# Mutating a minibinder against a Parcubacteria nucleoside 2-deoxyribosyltransferase

Target sequence: MAKKLVFLGGTAANNAWREGIIEVLVAEGVDREALFNPVVKDWNDEAQRREEAAKAGASHLLFYIADPQQDGNPLSAYSMVEATMALYDKADRTVVVFDTEGMGGHPQKAMSQTAKVLKARFPEARIFVARQDAINWLVTELK

Starting binder: HDRDRDRDEDRFARRLREDVEEILEQFLEDMDDPDEYREVRREAFEYLDDEVAARRRRRRRRR

Here is the predicted structure of the unmutated complex.
Amino acid sequence: MAKKLVFLGGTAANNAWREGIIEVLVAEGVDREALFNPVVKDWNDEAQRREEAAKAGASHLLFYIADPQQDGNPLSAYSMVEATMALYDKADRTVVVFDTEGMGGHPQKAMSQTAKVLKARFPEARIFVARQDAINWLVTELK
Amino acid sequence: HDRDRDRDEDRFARRLREDVEEILEQFLEDMDDPDEYREVRREAFEYLDDEVAARRRRRRRRR
Repeated sequence: MAKKLVFLGGTAANNAWREGIIEVLVAEGVDREALFNPVVKDWNDEAQRREEAAKAGASHLLFYIADPQQDGNPLSAYSMVEATMALYDKADRTVVVFDTEGMGGHPQKAMSQTAKVLKARFPEARIFVARQDAINWLVTELK
Repeated sequence: HDRDRDRDEDRFARRLREDVEEILEQFLEDMDDPDEYREVRREAFEYLDDEVAARRRRRRRRR
């Protein structure tokens, strides 16, 4: 595992979080080529194949989970499936962020309870409620 | 084909589905529209089934 690649999974409805995390990681010295953003403007079969390959082969995976009711986005539920599968196969290199700070203040009870369920099932997993904790971990892993 | 591997993958898929069921129940508990809830849940489990099938194909290949 000499090559580092981070899959930036999670809520598709708000891609600003990916751009923000990428900017911070690059500012900390992480190679931009190590950061895979699966979002493209013109979705096509090649983009799908690249995403599937990156997710399967990534050295690290990030899943950023937003409040599904505020986003109104079924892709957040898809991200929960993706994150759970990654925790089964790759717990030591997967981080999940339930970022309620970005969704209008006080954490939602549902997301807080979901984070507790994941932590109980995967006690070695990195389950955070602040994106900065995930960024700090990735900086350590990628440098 | 390998029946022991198939039984192991069946147990994995069942356990994963049970965990995802509990996780999604918590994650979607505040969704008020019952039709939207059912559709989101249905789509999520359809996606899970596709991803499990893809995982099985990767595990059948030796690297």

All structures here were computed, as was every gain or loss in binding; none was measured.

## L16->I and E51->Q

With L16->I and E51->Q, the modelled interaction got stronger. Isoleucine in the binder's first helix kept leucine's contacts with target T84, M85 and Y88. In the second helix, glutamine traded a salt bridge to target K55 for hydrogen bonds to both K55 and E52, as an amide can both donate and accept. Either mutation could explain the gain, and both entered the working design.

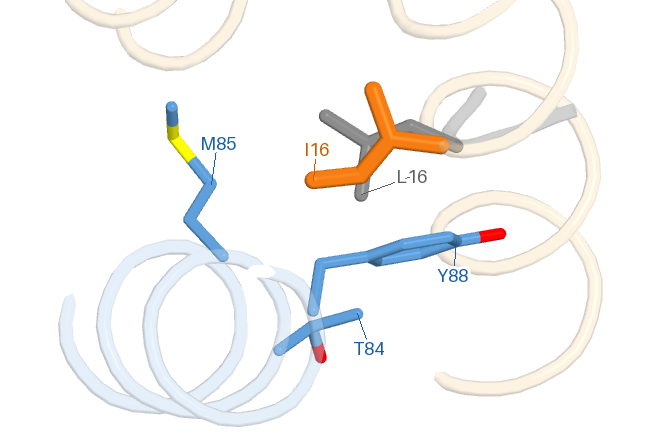
L16->I beside target T84, M85 and Y88, with the old side chain gray, the new one orange and target residues blue. Throughout, dashed lines are the polar contacts of just the one model drawn; only those that persist from model to model count as bonds in the text.

## F12->Y

Computed binding went up with F12->Y. This first-helix ring gave up contact with target M85 but stayed against Y88 and gained a hydrogen bond to D89. The added hydroxyl probably suits a spot where an aromatic residue adjoins an acid. Y12 was carried forward.

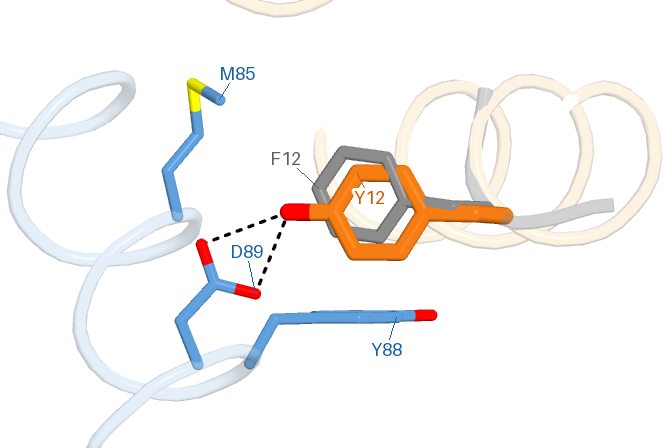
F12->Y with target M85, Y88 and D89.

## Y47->F and L48->Y

Pairing Y47->F with L48->Y in the second helix made the modelled interaction much weaker. Phenylalanine still lay against target Y78, V81 and E82 but, lacking a hydroxyl, lost the hydrogen bonds to K55 and E82. Y48 reached the same target V81 and M85 as leucine had. Lost bonds, added bulk or both may have been responsible.

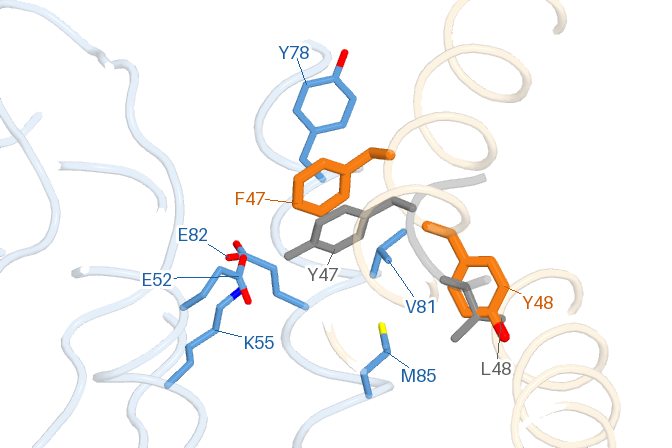
Y47->F and L48->Y among target E52, K55, Y78, V81, E82 and M85.

## L28->Y and R55->E

L28->Y with R55->E sent computed binding sharply down. Position 28, previously without a stable partner, gained hydrogen bonds to the backbone of target L75 and A77. Position 55 lost its salt bridge to target D89 and left the interface. Putting an acid near another acid may have outweighed anything the tyrosine added.

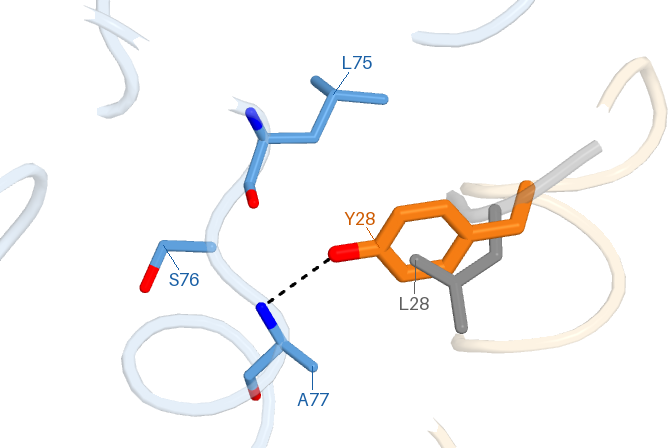
L28->Y near target L75, S76 and A77.

## Y12->I

The modelled interaction weakened with Y12->I. Isoleucine still touched target Y88 but could not hydrogen-bond to D89, and binder R15 lost its backbone hydrogen bond to Y88. Like the earlier phenylalanine, it suggests that a purely hydrophobic side chain leaves a polar opportunity unused. The working design kept Y12.

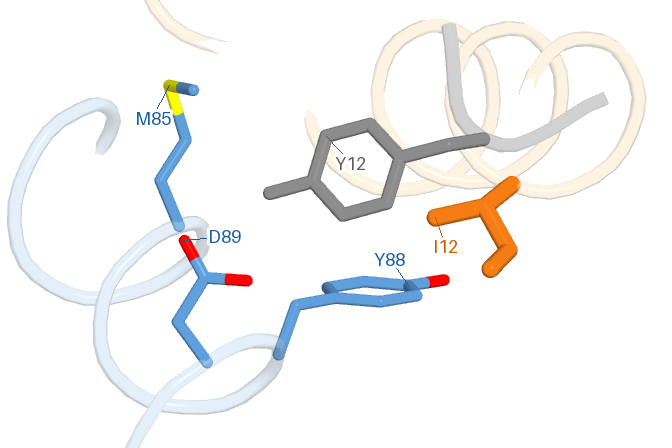
Y12->I with target M85, Y88 and D89.

## E29->S and D30->S

Together, E29->S and D30->S raised computed binding. Both acids, where the first helix runs into the loop, had only grazed the target around A110. S29 stayed marginal, while S30 settled against target H106 and P107. A small neutral residue may fit there more easily, though the separate contributions are unknown. Both serines joined the working design.

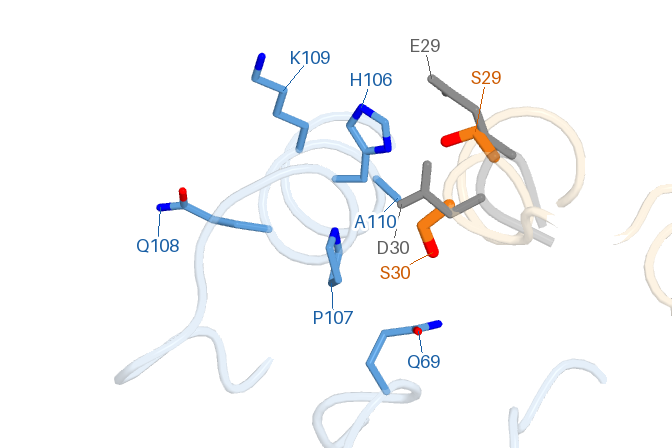
E29->S and D30->S near target Q69, H106, P107, Q108, K109 and A110.

## F27->Y and E43->N

F27->Y plus E43->N left the modelled interaction about the same. F27, late in the first helix, had nestled among target I65, S76, A77, M80 and T114. Tyrosine exchanged A77 for P68 and hydrogen-bonded to the backbone of A66, while binder N43 made firmer contact with target Y78. The new contacts brought no net benefit, and neither mutation was kept.

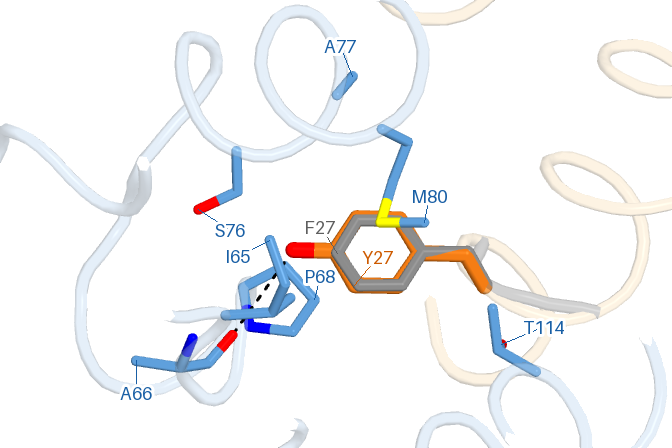
F27->Y among target I65, A66, P68, S76, A77, M80 and T114.

## V40->G and Y47->K

Computed binding fell steeply with V40->G and Y47->K. Position 40 only brushed target A77 before and after. Lysine at 47 retained target Y78 but lost V81 and the hydrogen bonds to K55 and E82. A flexible chain is probably a poor substitute for that ring, although glycine may also have loosened the second helix.

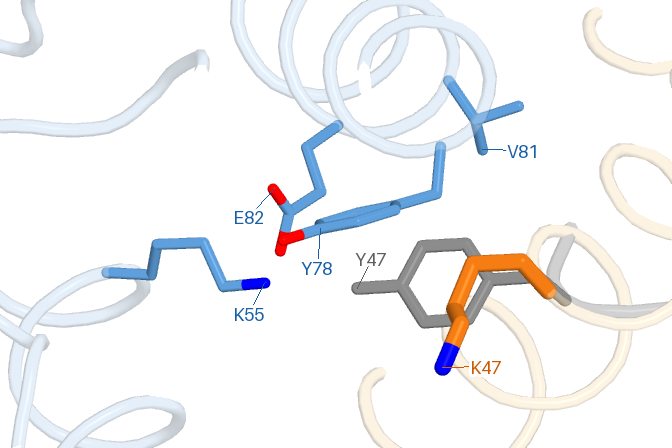
Y47->K with target K55, Y78, V81 and E82.

## F27->L

F27->L made little difference to computed binding. The smaller leucine let go of target I65, S76 and A77 but held M80 and T114, including the backbone hydrogen bond to T114. Binder L24 and V40 picked up target A77 and P74, respectively, perhaps compensating. A ring seemed optional here, but F27 stayed in the working design.

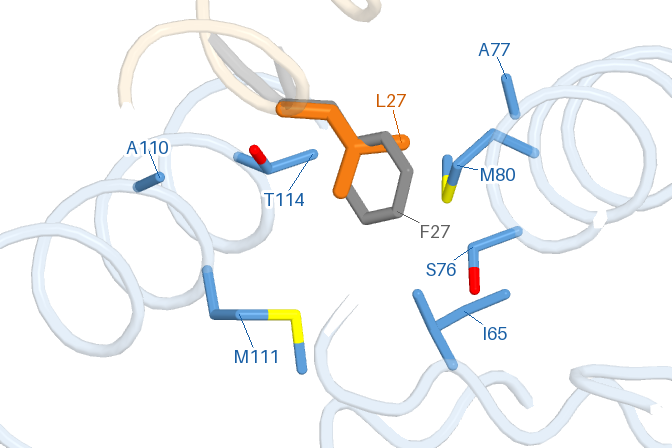
F27->L among target I65, S76, A77, M80, A110, M111 and T114.

## I16->P and F27->Y

The mutant carrying I16->P and F27->Y had a far weaker modelled interaction. P16 lost target T84 and M85, and nearby binder Y12 lost its hold on target Y88 and D89. Y27 sat in much the same site as phenylalanine. Since tyrosine had been tolerated in another pairing, the likelier cause was proline, which interrupts a helix's backbone hydrogen bonding.

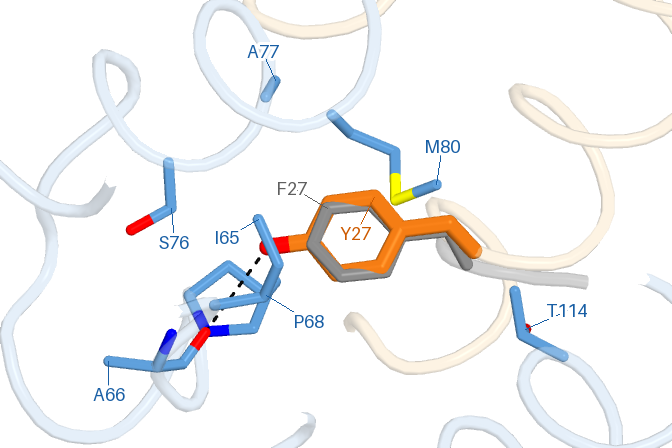
F27->Y beside target I65, A66, P68, S76, A77, M80 and T114.

## L48->S and R55->N

L48->S and R55->N cut computed binding heavily. Both shorter side chains lost target M85. S48 still touched target V81, and N55 offered D89 a neutral hydrogen bond in place of a salt bridge. Poorer cover of the hydrophobic surface and the missing charge could each have contributed.

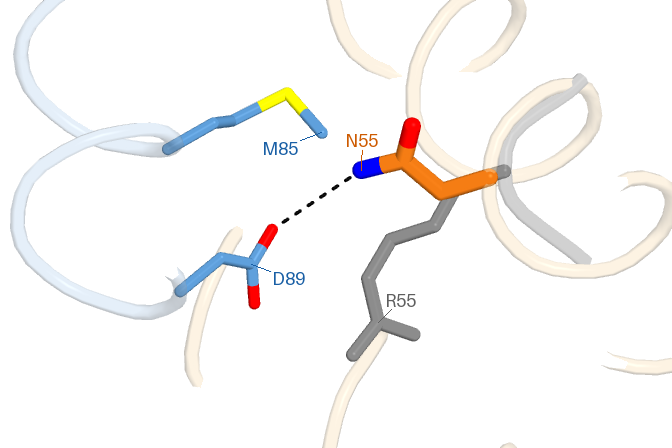
R55->N with target M85 and D89.

## A44->P

A44->P alone made the modelled interaction much weaker. Alanine had skimmed target A77, Y78 and V81, whereas proline pressed on A77. Some contacts appeared elsewhere, but binder R15, I16 and E22 lost their links to target Y88, T84 and V117, respectively. Such distant effects suggest that proline distorted the second helix and shifted the first.

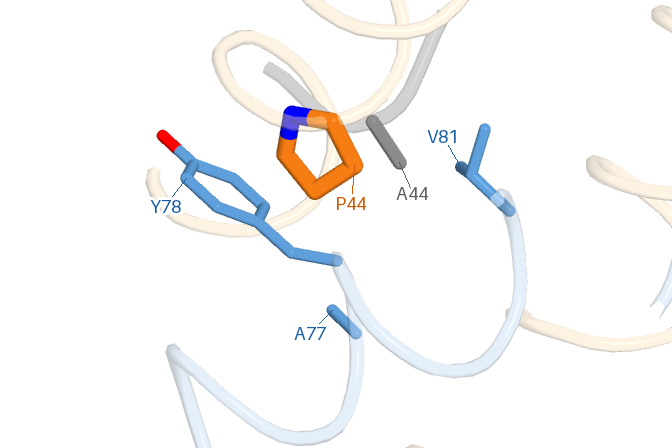
A44->P near target A77, Y78 and V81.

## L28->T and Q51->I

A large drop in computed binding followed L28->T and Q51->I. Position 28 gave up only a glancing contact with target A77. I51 stayed against target M85 but lost the hydrogen bonds to E52 and K55. Leaving those charged residues beside a nonpolar side chain is a plausible cause, though the threonine may share the blame.

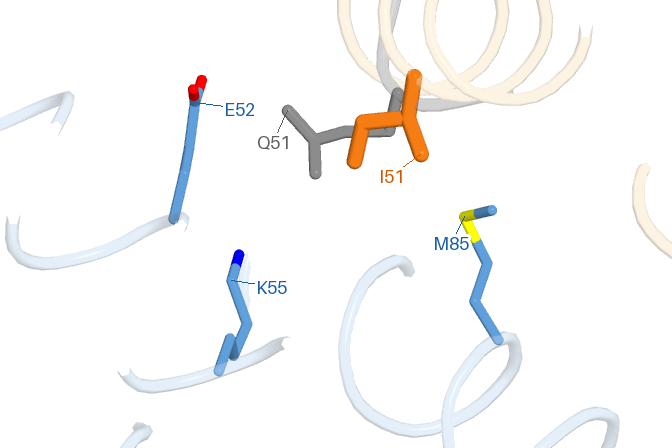
Q51->I with target E52, K55 and M85.

## M31->L and R55->K

Computed binding went down with M31->L and R55->K. In the loop, L31 found target L75, where methionine had no lasting contact. K55 of the binder preserved the salt bridge to target D89 but lost M85. Charge alone may not replace arginine's reach, although the loop mutation clouds the comparison.

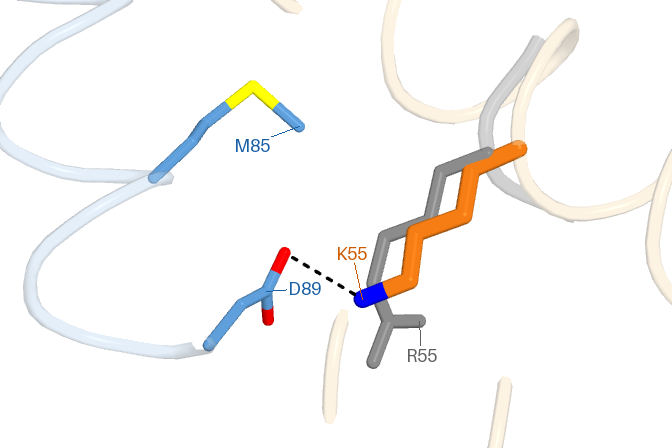
R55->K with target M85 and D89.

## R42->Q

The modelled interaction was essentially unchanged by R42->Q. Neither side chain at this second-helix position engaged the target consistently, which probably explains the indifference. R42 was retained.

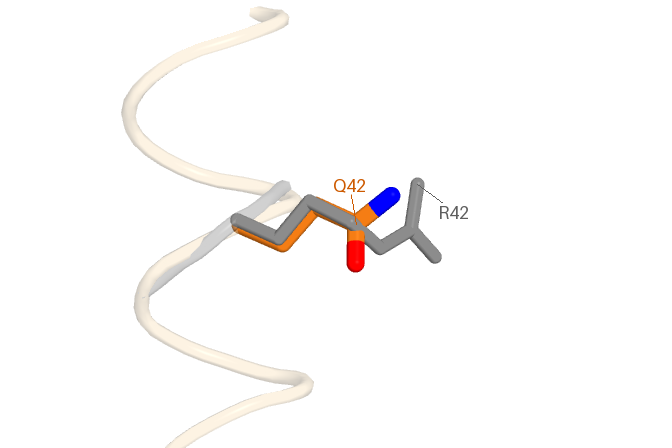
R42->Q, with no target residue close enough to draw.

## D19->Y

With D19->Y, computed binding held roughly level. The first-helix aspartate had made a hydrogen bond to target Y88 and a salt bridge to R121. Tyrosine lost those bonds but lay against both residues and reached F122. Added packing may have offset the polar losses, and the working design kept D19.

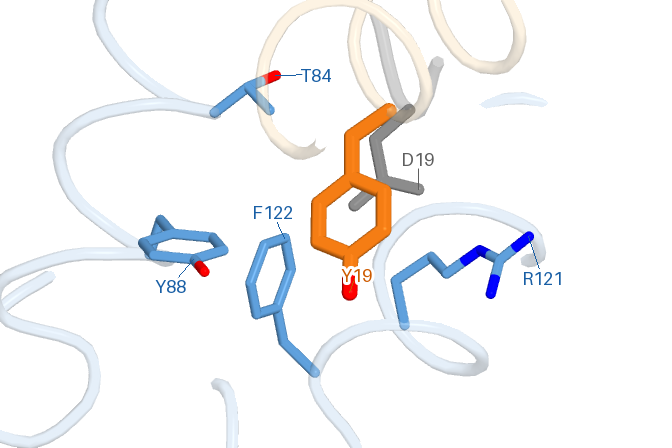
D19->Y among target T84, Y88, R121 and F122.

## R15->K and R55->E

R15->K combined with R55->E weakened the modelled interaction greatly. K15 still touched target Y88, without the backbone hydrogen bond. E55 placed a negative charge close to target D89, and binder R59 took over the salt bridge. Repulsion is a likely contributor, consistent with the earlier R55->E mutant.

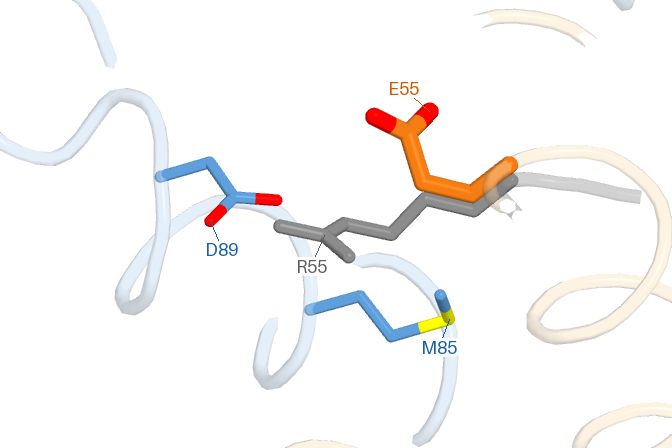
R55->E with target M85 and D89.

## The final design

The best design emerged from the E29->S and D30->S mutant and also carried F12->Y, L16->I and E51->Q. Its computed binding was far stronger than the starting binder's, and its interface was predicted with confidence.

Final sequence: HDRDRDRDEDRYARRIREDVEEILEQFLSSMDDPDEYREVRREAFEYLDDQVAARRRRRRRRR

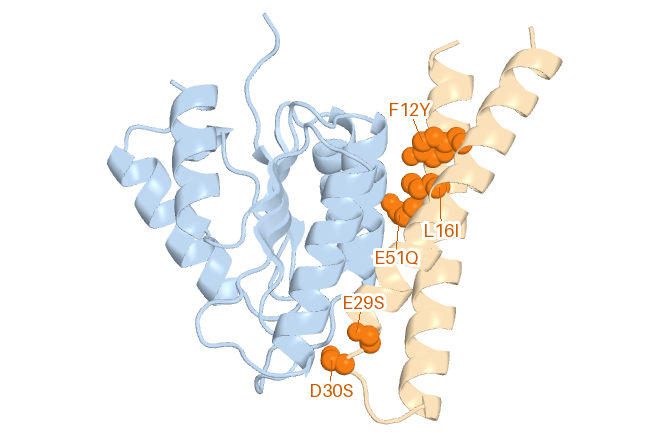
The final complex, with the target pale blue, the binder pale orange and side chains that differ from the start as orange spheres.

## What this target wants

The predictions favor two intact helices presenting hydrophobic side chains, such as I16, V20, I23 and L48, to the target stretch from M80 to Y88. Binder position 27 adds a sizeable side chain against target M80 and T114, where phenylalanine and leucine fared alike.

Around that core, the models favor matched polar partners: binder Y12 and R55 for target D89, Y47 for K55 and E82, and Q51 for E52 and K55. Only Y12 was tested in isolation, so the others are less certain. Small neutral residues at 29 and 30 were favored as a pair, while 19 and 42 tolerated the substitutions tried.

The predictions argue against proline within either helix, against replacing R55, especially with an acid, and against removing the hydrogen-bonding groups at 12, 47 and 51.